User: The target is an AsnC family transcriptional regulator from Crocinitomicaceae.

Target sequence: MKELDKTDRKIIQILQNNSDLNTKQVAAQLDLTTTPVYERIKRLEREGVIEKYVAKVNAKKLGLNLLIYTHVSLKEHTKEFLANFERQVVSIDAVIECHHVSGEHDYLLKVLVKNMDDYRDFLTERLSKIKNIGNVHSSFVVSEIKKDGIYHN

Starting minibinder sequence: NNNSPIIITLDVDFDVPGEGEFMEALKKGFRPMLRQVRRALRDHPDASPEILALLRELESFSERFLAQ

Predicted structure:
Amino acid sequence: MKELDKTDRKIIQILQNNSDLNTKQVAAQLDLTTTPVYERIKRLEREGVIEKYVAKVNAKKLGLNLLIYTHVSLKEHTKEFLANFERQVVSIDAVIECHHVSGEHDYLLKVLVKNMDDYRDFLTERLSKIKNIGNVHSSFVVSEIKKDGIYHN
Amino acid sequence: NNNSPIIITLDVDFDVPGEGEFMEALKKGFRPMLRQVRRALRDHPDASPEILALLRELESFSERFLAQ
């Protein structure tokens, strides 16, 4: 990966905040002409610095009002049991993130559902069917303080 | 004030001792959580409407689930 210069970093910041801007609008914010900005954006995409463009969706407007962080510890840590847990968790739509973490627990799941009935169903119909679960610890998100998802460089 | 962090502990924690014991273990985890929710409602009557709505949903659900 090429080292990012100051102009690259500014483009990344602008696009993270609003990618609905066309190249001319981005160039105007940088006091540059359009062509060199277009070329930089295409390079950032080609090199994977800009991974993809996606819509940022308001989860509450979809009725997804309950956010839970669920820690899971397995009883045994063979490669087969780890792979089985990971494979099954990846298939669960309610799990929007899953990390293999260090510390007391093995996995940290970010779970987004409509309500407690849906969360209970996640636990009883999906999580419970994964073999080798030793401990489950869930913390309910009371308030989201910062969730903009913007990387600063 | 309403945007200040409120220290509320709302956890469901349970061990699964053996195969087939997940449901009973889960109920045991909800009992302490119900107590936490009731404490939070008592201790934070001035919490935001959104926080109070979450607490009341957790309370209602936990009461129904534990009554089964």

All structures and outcomes here are computed predictions, untested by experiment.

The first trial is D13T/F61Y. The binder's strand residue Asp13 hydrogen-bonds to target Asn135 and His137, and its Phe61, in the second helix, rests on target Met116, Asp117 and Arg120. Does the pair improve or worsen binding?

Expert: It greatly worsens predicted binding, so the starting design remains the parent. Thr13 keeps only the His137 bond, Tyr61 leaves Asp117, and binder Arg64 and Phe65 lose their target contacts. Strand and helix both seem to loosen, so neither mutation can be blamed alone.

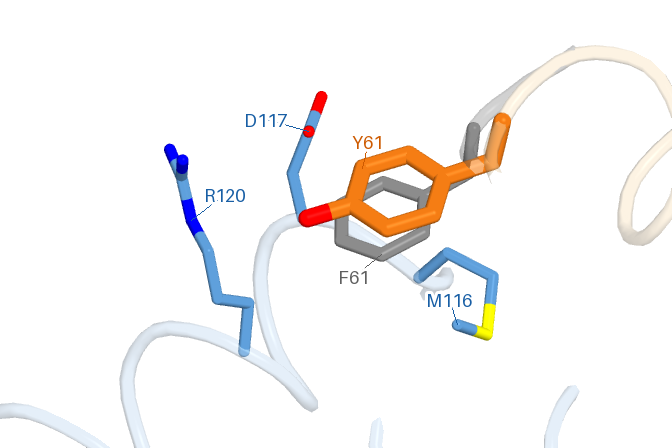
F61Y beside target Met116, Asp117 and Arg120, with the old side chain gray, the new one orange and target residues blue. These views use one predicted model apiece and draw its polar contacts as dashes; a bond that most other predictions lack is treated as absent in the text.

User: Should I expect F61L alone, at that same helix site, to leave binding intact or change it?

Expert: Expect a change for the worse. Leu61 touches target Met116 and Arg120 but misses Asp117, and binder Arg64 comes near the like charge of target Arg120. A broad aromatic ring probably covers this patch better than leucine.

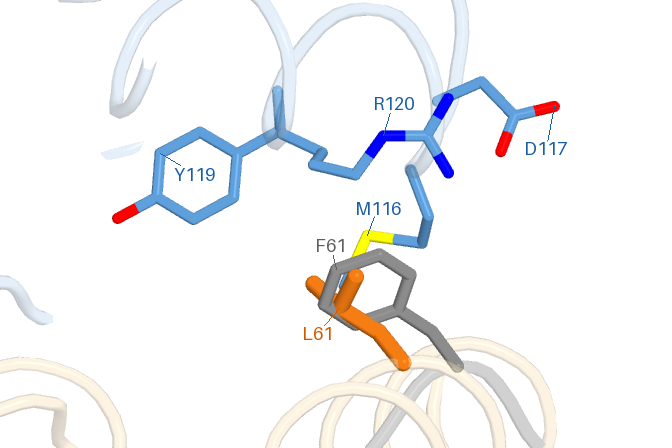
F61L with target Met116, Asp117, Tyr119 and Arg120.

User: Binder Arg64, a turn further along, forms a salt bridge with target Asp117. Does R64A weaken the interaction?

Expert: No, the predicted interaction is essentially unaffected, and the parent stays. Ala64 has no steady target contact. The bridge probably contributes little, as is common when water competes for the charges.

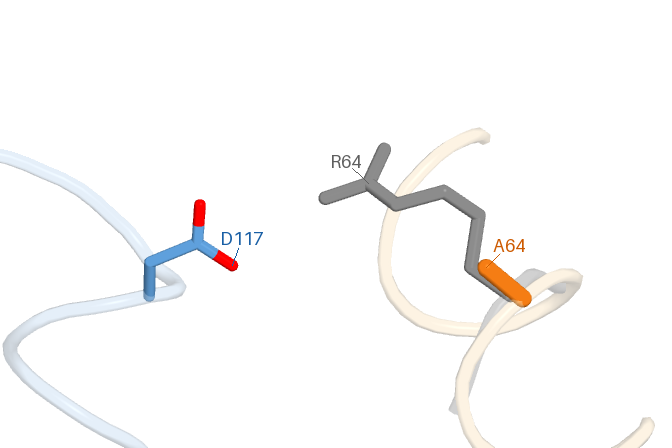
R64A with target Asp117.

User: Binder Ser4 lies in the opening loop, without a lasting target contact. Does S4G improve the fit?

Expert: No, modelled binding is about unchanged. Gly4 also makes no lasting contact, which is probably why losing the side chain matters so little.

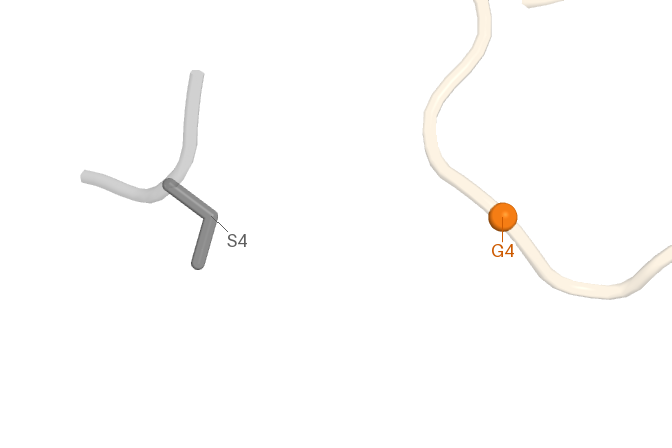
S4G, with the old binder laid onto the new pose and no target residue near enough to draw.

User: Next is F14L/L58F. The binder's loop residue Phe14 touches target Val136 and bonds through its backbone to Asn135 and Val136. Its Leu58, in the second helix, meets target Met116 and Phe140. Is binding better or worse?

Expert: Better, in the prediction, and this becomes the parent. Leu14 nestles among target Leu127, Ser128, Ile133 and Val136 and forms a backbone bond with Gly134. Phe58 adds target Leu66 to the old contacts. The pose shifts, so that binder Ile8 replaces Leu10 as the backbone partner of target Phe140. Fuller hydrophobic packing may explain the gain, though the trial does not separate the two mutations.

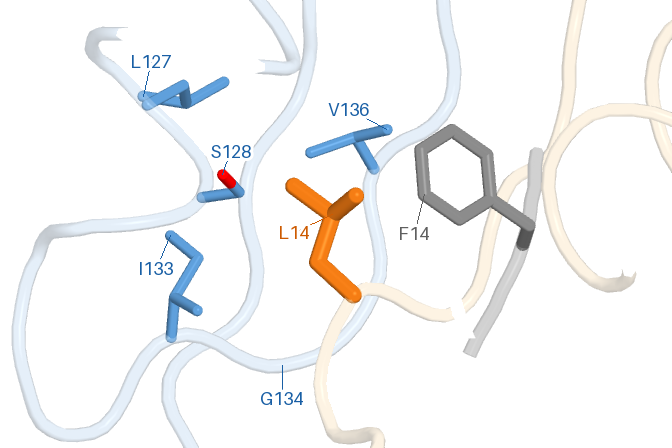
F14L, with the old binder laid onto the new pose, among target Leu127, Ser128, Ile133, Gly134 and Val136.

User: L14F/F61H alters that nestled leucine and the binder ring lying on target Met116, Asp117 and Arg120. Should I expect binding to stay intact or change?

Expert: It is predicted to change for the worse. His61 keeps those neighbors and hydrogen-bonds to Asp117. However, Phe14 returns to target Asn135 and Val136, and the strand slips back toward its starting alignment. This suggests that Leu14 supports the newer pairing, although the more polar histidine may also carry a cost.

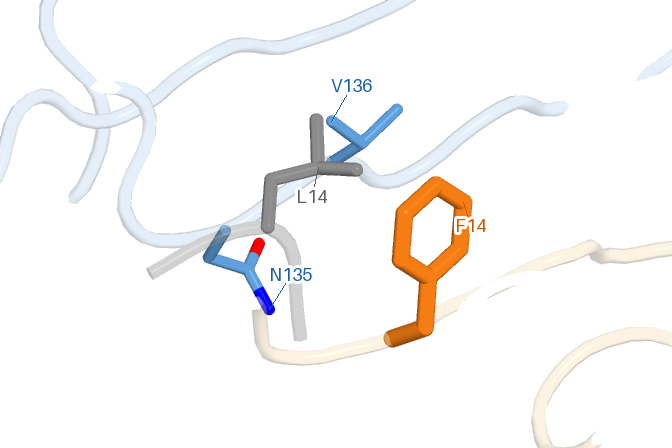
L14F, with the old binder laid onto the new pose, beside target Asn135 and Val136.

User: In the binder's second helix, Leu54 touches target Val142, and Phe58 touches target Leu66, Met116 and Phe140. Does L54V/F58Y weaken the interaction?

Expert: No, the computed interaction is much the same, so the parent is retained. Val54 reaches both Leu66 and Val142, while Tyr58 preserves the ring contacts and hydrogen-bonds to the backbone of target Val141. That bond may only repay the cost of taking a hydroxyl out of water.

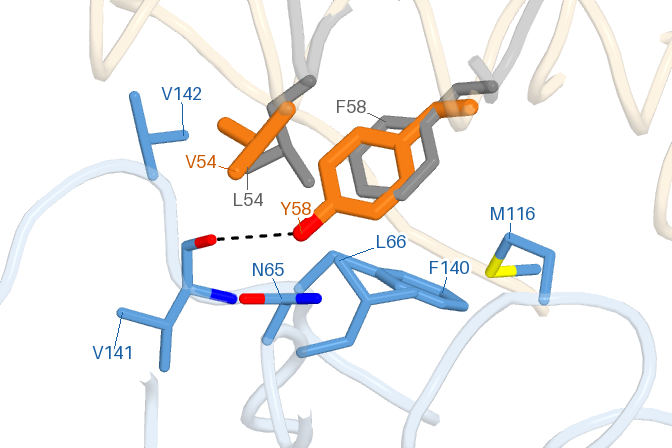
L54V/F58Y with target Asn65, Leu66, Met116, Phe140, Val141 and Val142.

User: Binder Glu57, on the same helix, lies against target Asn115 and hydrogen-bonds to the Met116 backbone. Does E57Q improve complementarity?

Expert: No, predicted binding is about unchanged. Gln57 loses the Asn115 contact but keeps the hydrogen bond, so the negative charge appears dispensable.

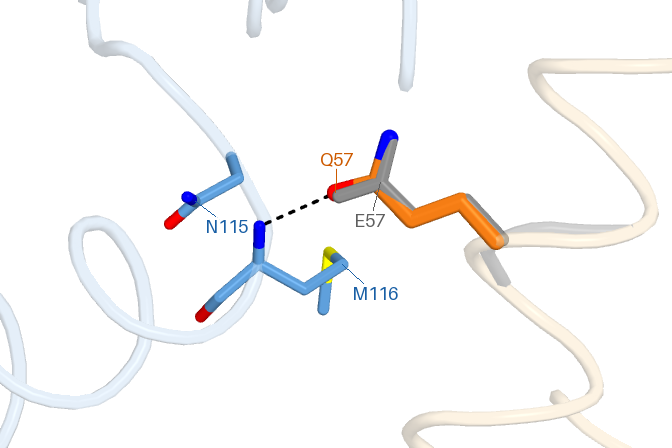
E57Q with target Asn115 and Met116.

User: Can you tell me whether E57M, replacing the same glutamate, improves or worsens binding?

Expert: Neither; it looks neutral in the model. Met57 lies against target Met116 without the hydrogen bond. Nonpolar contact may compensate, or this position may simply contribute little.

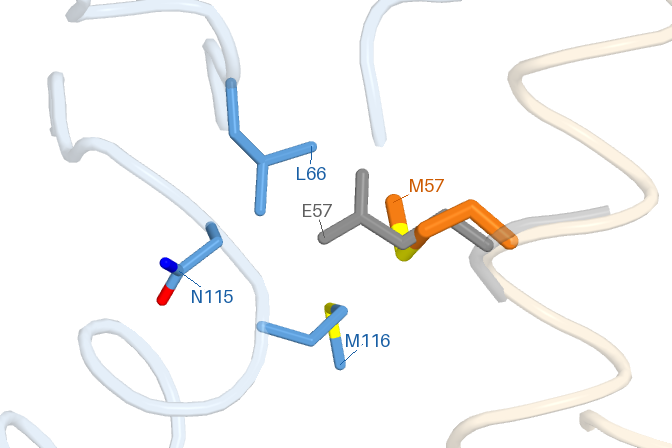
E57M with target Leu66, Asn115 and Met116.

User: In the parent, loop residue Asp15 touches target Lys75 and forms a salt bridge with it. Should I expect D15G to leave binding intact or change it?

Expert: Expect a change for the better, making this the new parent. Gly15 gives up the salt bridge and hydrogen-bonds to Lys75 through its backbone. Glycine allows backbone angles that other residues resist, which may let the loop settle more comfortably against the target.

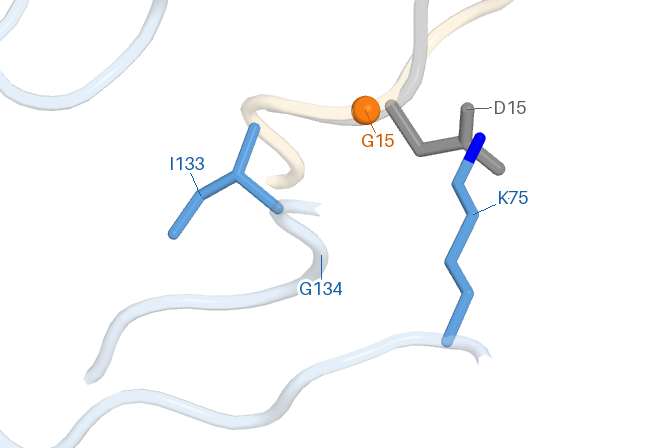
D15G with target Lys75, Ile133 and Gly134.

User: Binder Leu54 now only grazes target Leu66, Val141 and Val142. Does L54F weaken the interaction?

Expert: Yes, the predicted interaction weakens sharply. Phe54 presses on Val141 and Val142, but binder Ile6 loses target Val142, binder Leu14 loses target Leu127, and binder Met33 loses target Met116. Since valine was tolerated in an earlier pair, the ring is probably too bulky here and displaces other contacts.

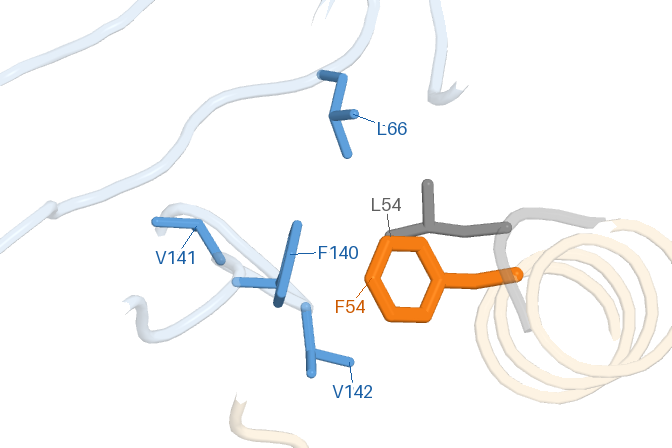
L54F with target Leu66, Phe140, Val141 and Val142.

User: On the binder's strand, Thr9 touches target His137, and Val12 pairs backbones with target Val136. Does T9L/V12F improve complementarity?

Expert: No, modelled binding is far worse. Leu9 has no steady contact, while Phe12 pairs with target Ser138 and leans on Phe140. Binder Ile8 loses its backbone bond, and Leu14 withdraws from target Leu127 and Ser128. The strand seems pulled out of its favored alignment, through either mutation or both.

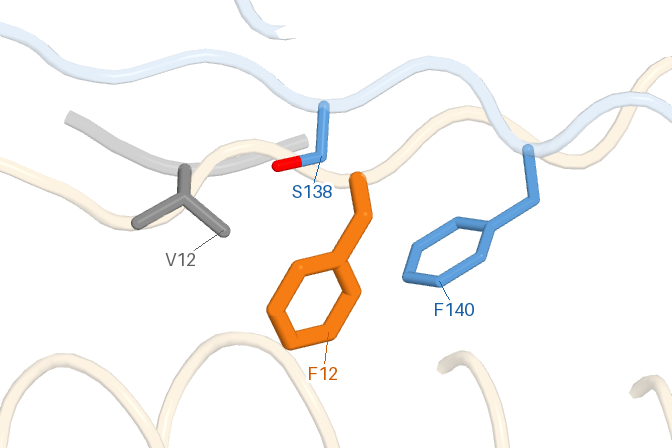
V12F, with the old binder laid onto the new pose, beside target Ser138 and Phe140.

User: Binder Leu10 pairs backbones with target Ser138 and rests against Phe140. Does L10A improve or worsen binding?

Expert: It worsens predicted binding. Ala10 retains both contacts, and a few others appear elsewhere, so the contacts alone do not explain the drop. The smaller side chain probably fills the space beside Phe140 less well.

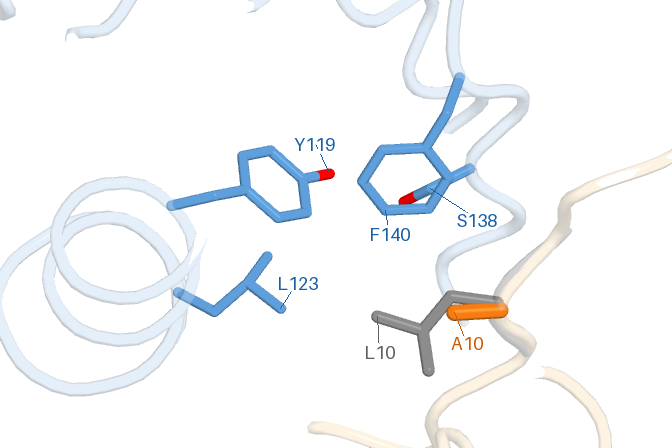
L10A with target Tyr119, Leu123, Ser138 and Phe140.

User: E57Q/F61W changes binder Glu57, at target Asn115 and Met116, and binder Phe61, over target Met116, Asp117 and Arg120. Should I expect binding to stay intact?

Expert: Yes, it is predicted to stay about the same, and the parent stands. Gln57 has no lasting contact, and binder Arg64 loses its salt bridge. Trp61 covers Met116 and Arg120 and hydrogen-bonds to Asp117, so a large ring that still engages Asp117 seems acceptable.

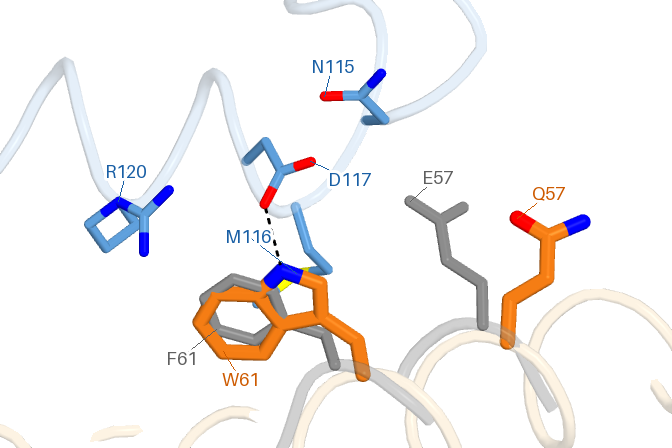
E57Q/F61W with target Asn115, Met116, Asp117 and Arg120.

User: L10G removes the binder's leucine side chain beside target Phe140 altogether. Does it weaken the interaction?

Expert: Yes, severely, according to the prediction. Gly10 keeps the backbone bond to target Ser138 but loses Phe140, while binder Phe30 gains contacts with target Tyr119, Leu123 and Phe140. The decline from leucine to alanine to glycine suggests that nonpolar volume matters here, and glycine may also destabilize the strand.

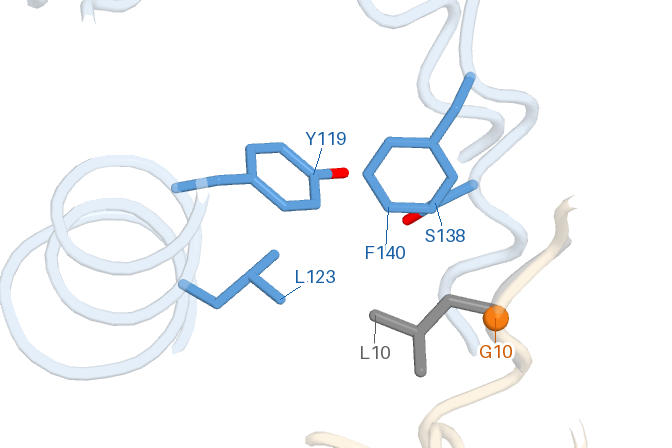
L10G with target Tyr119, Leu123, Ser138 and Phe140.

User: Binder Thr9 touches target His137, and binder Leu14 sits among target Leu127, Ser128, Ile133 and Val136. Does T9I/L14P improve the fit?

Expert: No, computed binding worsens. Ile9 still touches His137, but Pro14 meets only target Gly134. Proline lacks both leucine's reach and a backbone amide hydrogen, which could explain the lost packing and the lost bond to Gly134. A cost from T9I cannot be excluded.

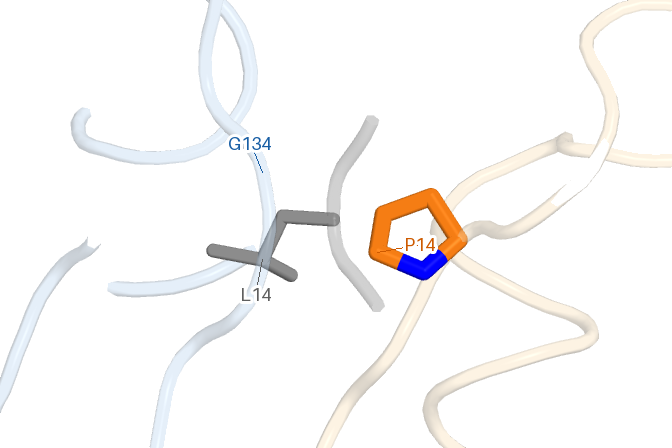
L14P, with the old binder laid onto the new pose, beside target Gly134.

User: Met33, in the binder's first helix, contacts target Met116 and Phe140. Can you tell me whether M33Q improves or worsens binding?

Expert: It worsens it in the model. Gln33 only brushes those two residues. Although similar in length to methionine, glutamine ends in a polar amide that probably suits this oily patch poorly.

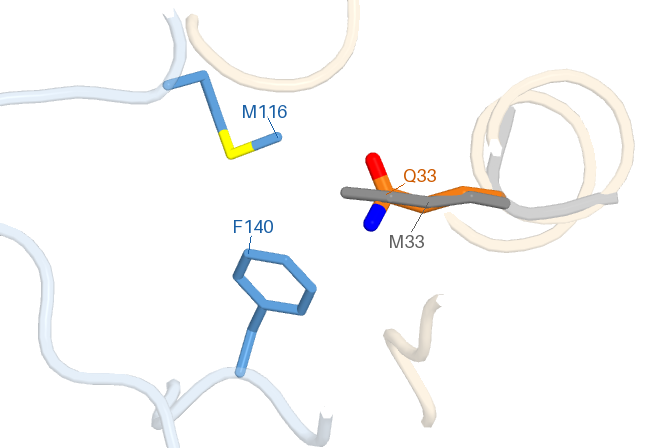
M33Q with target Met116 and Phe140.

User: Binder Phe22, also in the first helix, lies against target Thr124 and Ser128. Should I expect F22L to leave binding intact or change it?

Expert: Expect a change for the better, and this becomes the parent. Leu22 keeps both contacts. Binder Val12 now rests on target Val136, and binder Gly15 gains a backbone bond with target Gly134, though binder Met33 loses target Met116. The smaller side chain may let the strand and loop sit closer.

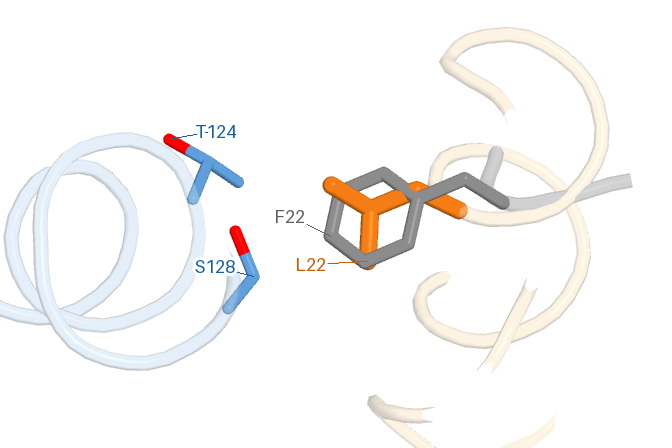
F22L with target Thr124 and Ser128.

User: Binder Leu10 still pairs with target Ser138 and touches Phe140. Does L10M weaken the interaction?

Expert: No, the predicted interaction is essentially unaffected, and the parent is kept. Met10 holds both contacts and adds target Tyr119, while binder Val12 loses its packing and Arg64 its salt bridge. Methionine apparently supplies the nonpolar bulk that alanine and glycine lack.

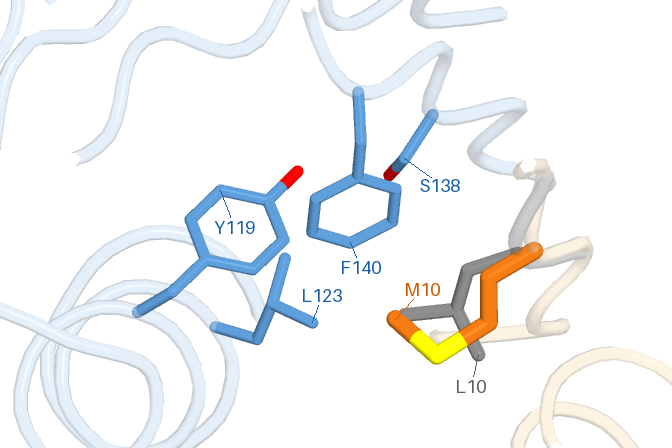
L10M with target Tyr119, Leu123, Ser138 and Phe140.

User: Which design is best overall, and what does this target want from a binder?

Expert: The best carries F14L/D15G/F22L/L58F. It is predicted to bind far better than the start, with a confidently modelled interface.

Final sequence: NNNSPIIITLDVDLGVPGEGELMEALKKGFRPMLRQVRRALRDHPDASPEILALLREFESFSERFLAQ

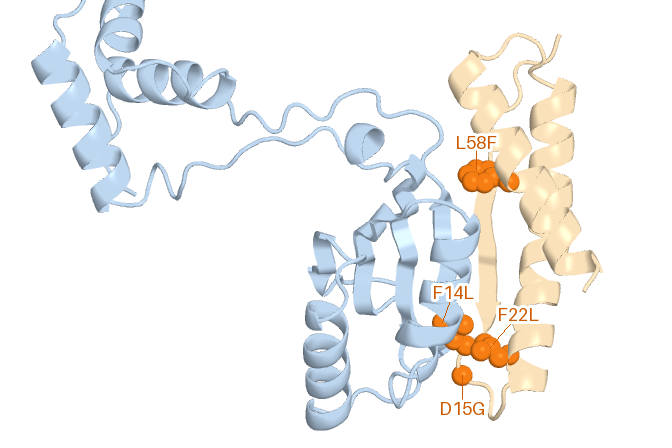
The whole final complex, with the target pale blue, the binder pale orange and side chains that differ from the start as orange spheres.

The predictions favor a binder strand whose Ile8, Leu10 and Val12 pair backbones with target Phe140, Ser138 and Val136, with a sizable nonpolar side chain, leucine or methionine, at position 10. In the following loop they favor leucine at 14, tucked against target Leu127 and Ile133, and glycine at 15, beside target Lys75 and Gly134.

On the binder's helices, they favor leucine at 22, methionine at 33 against target Phe140, and an aromatic ring at 61 spanning target Met116, Asp117 and Arg120. A ring at 58 fits against target Leu66, Met116 and Phe140, though its benefit is seen only together with Leu14. The binder's charges at 57 and 64 appear optional.

The mutations to avoid, by these predictions, are alanine or glycine at 10, glutamine at 33, phenylalanine at 54 and leucine at 61. Phenylalanine at 12 or 14, proline at 14, and tyrosine or histidine at 61 also look unfavorable, although that evidence comes only from paired mutations.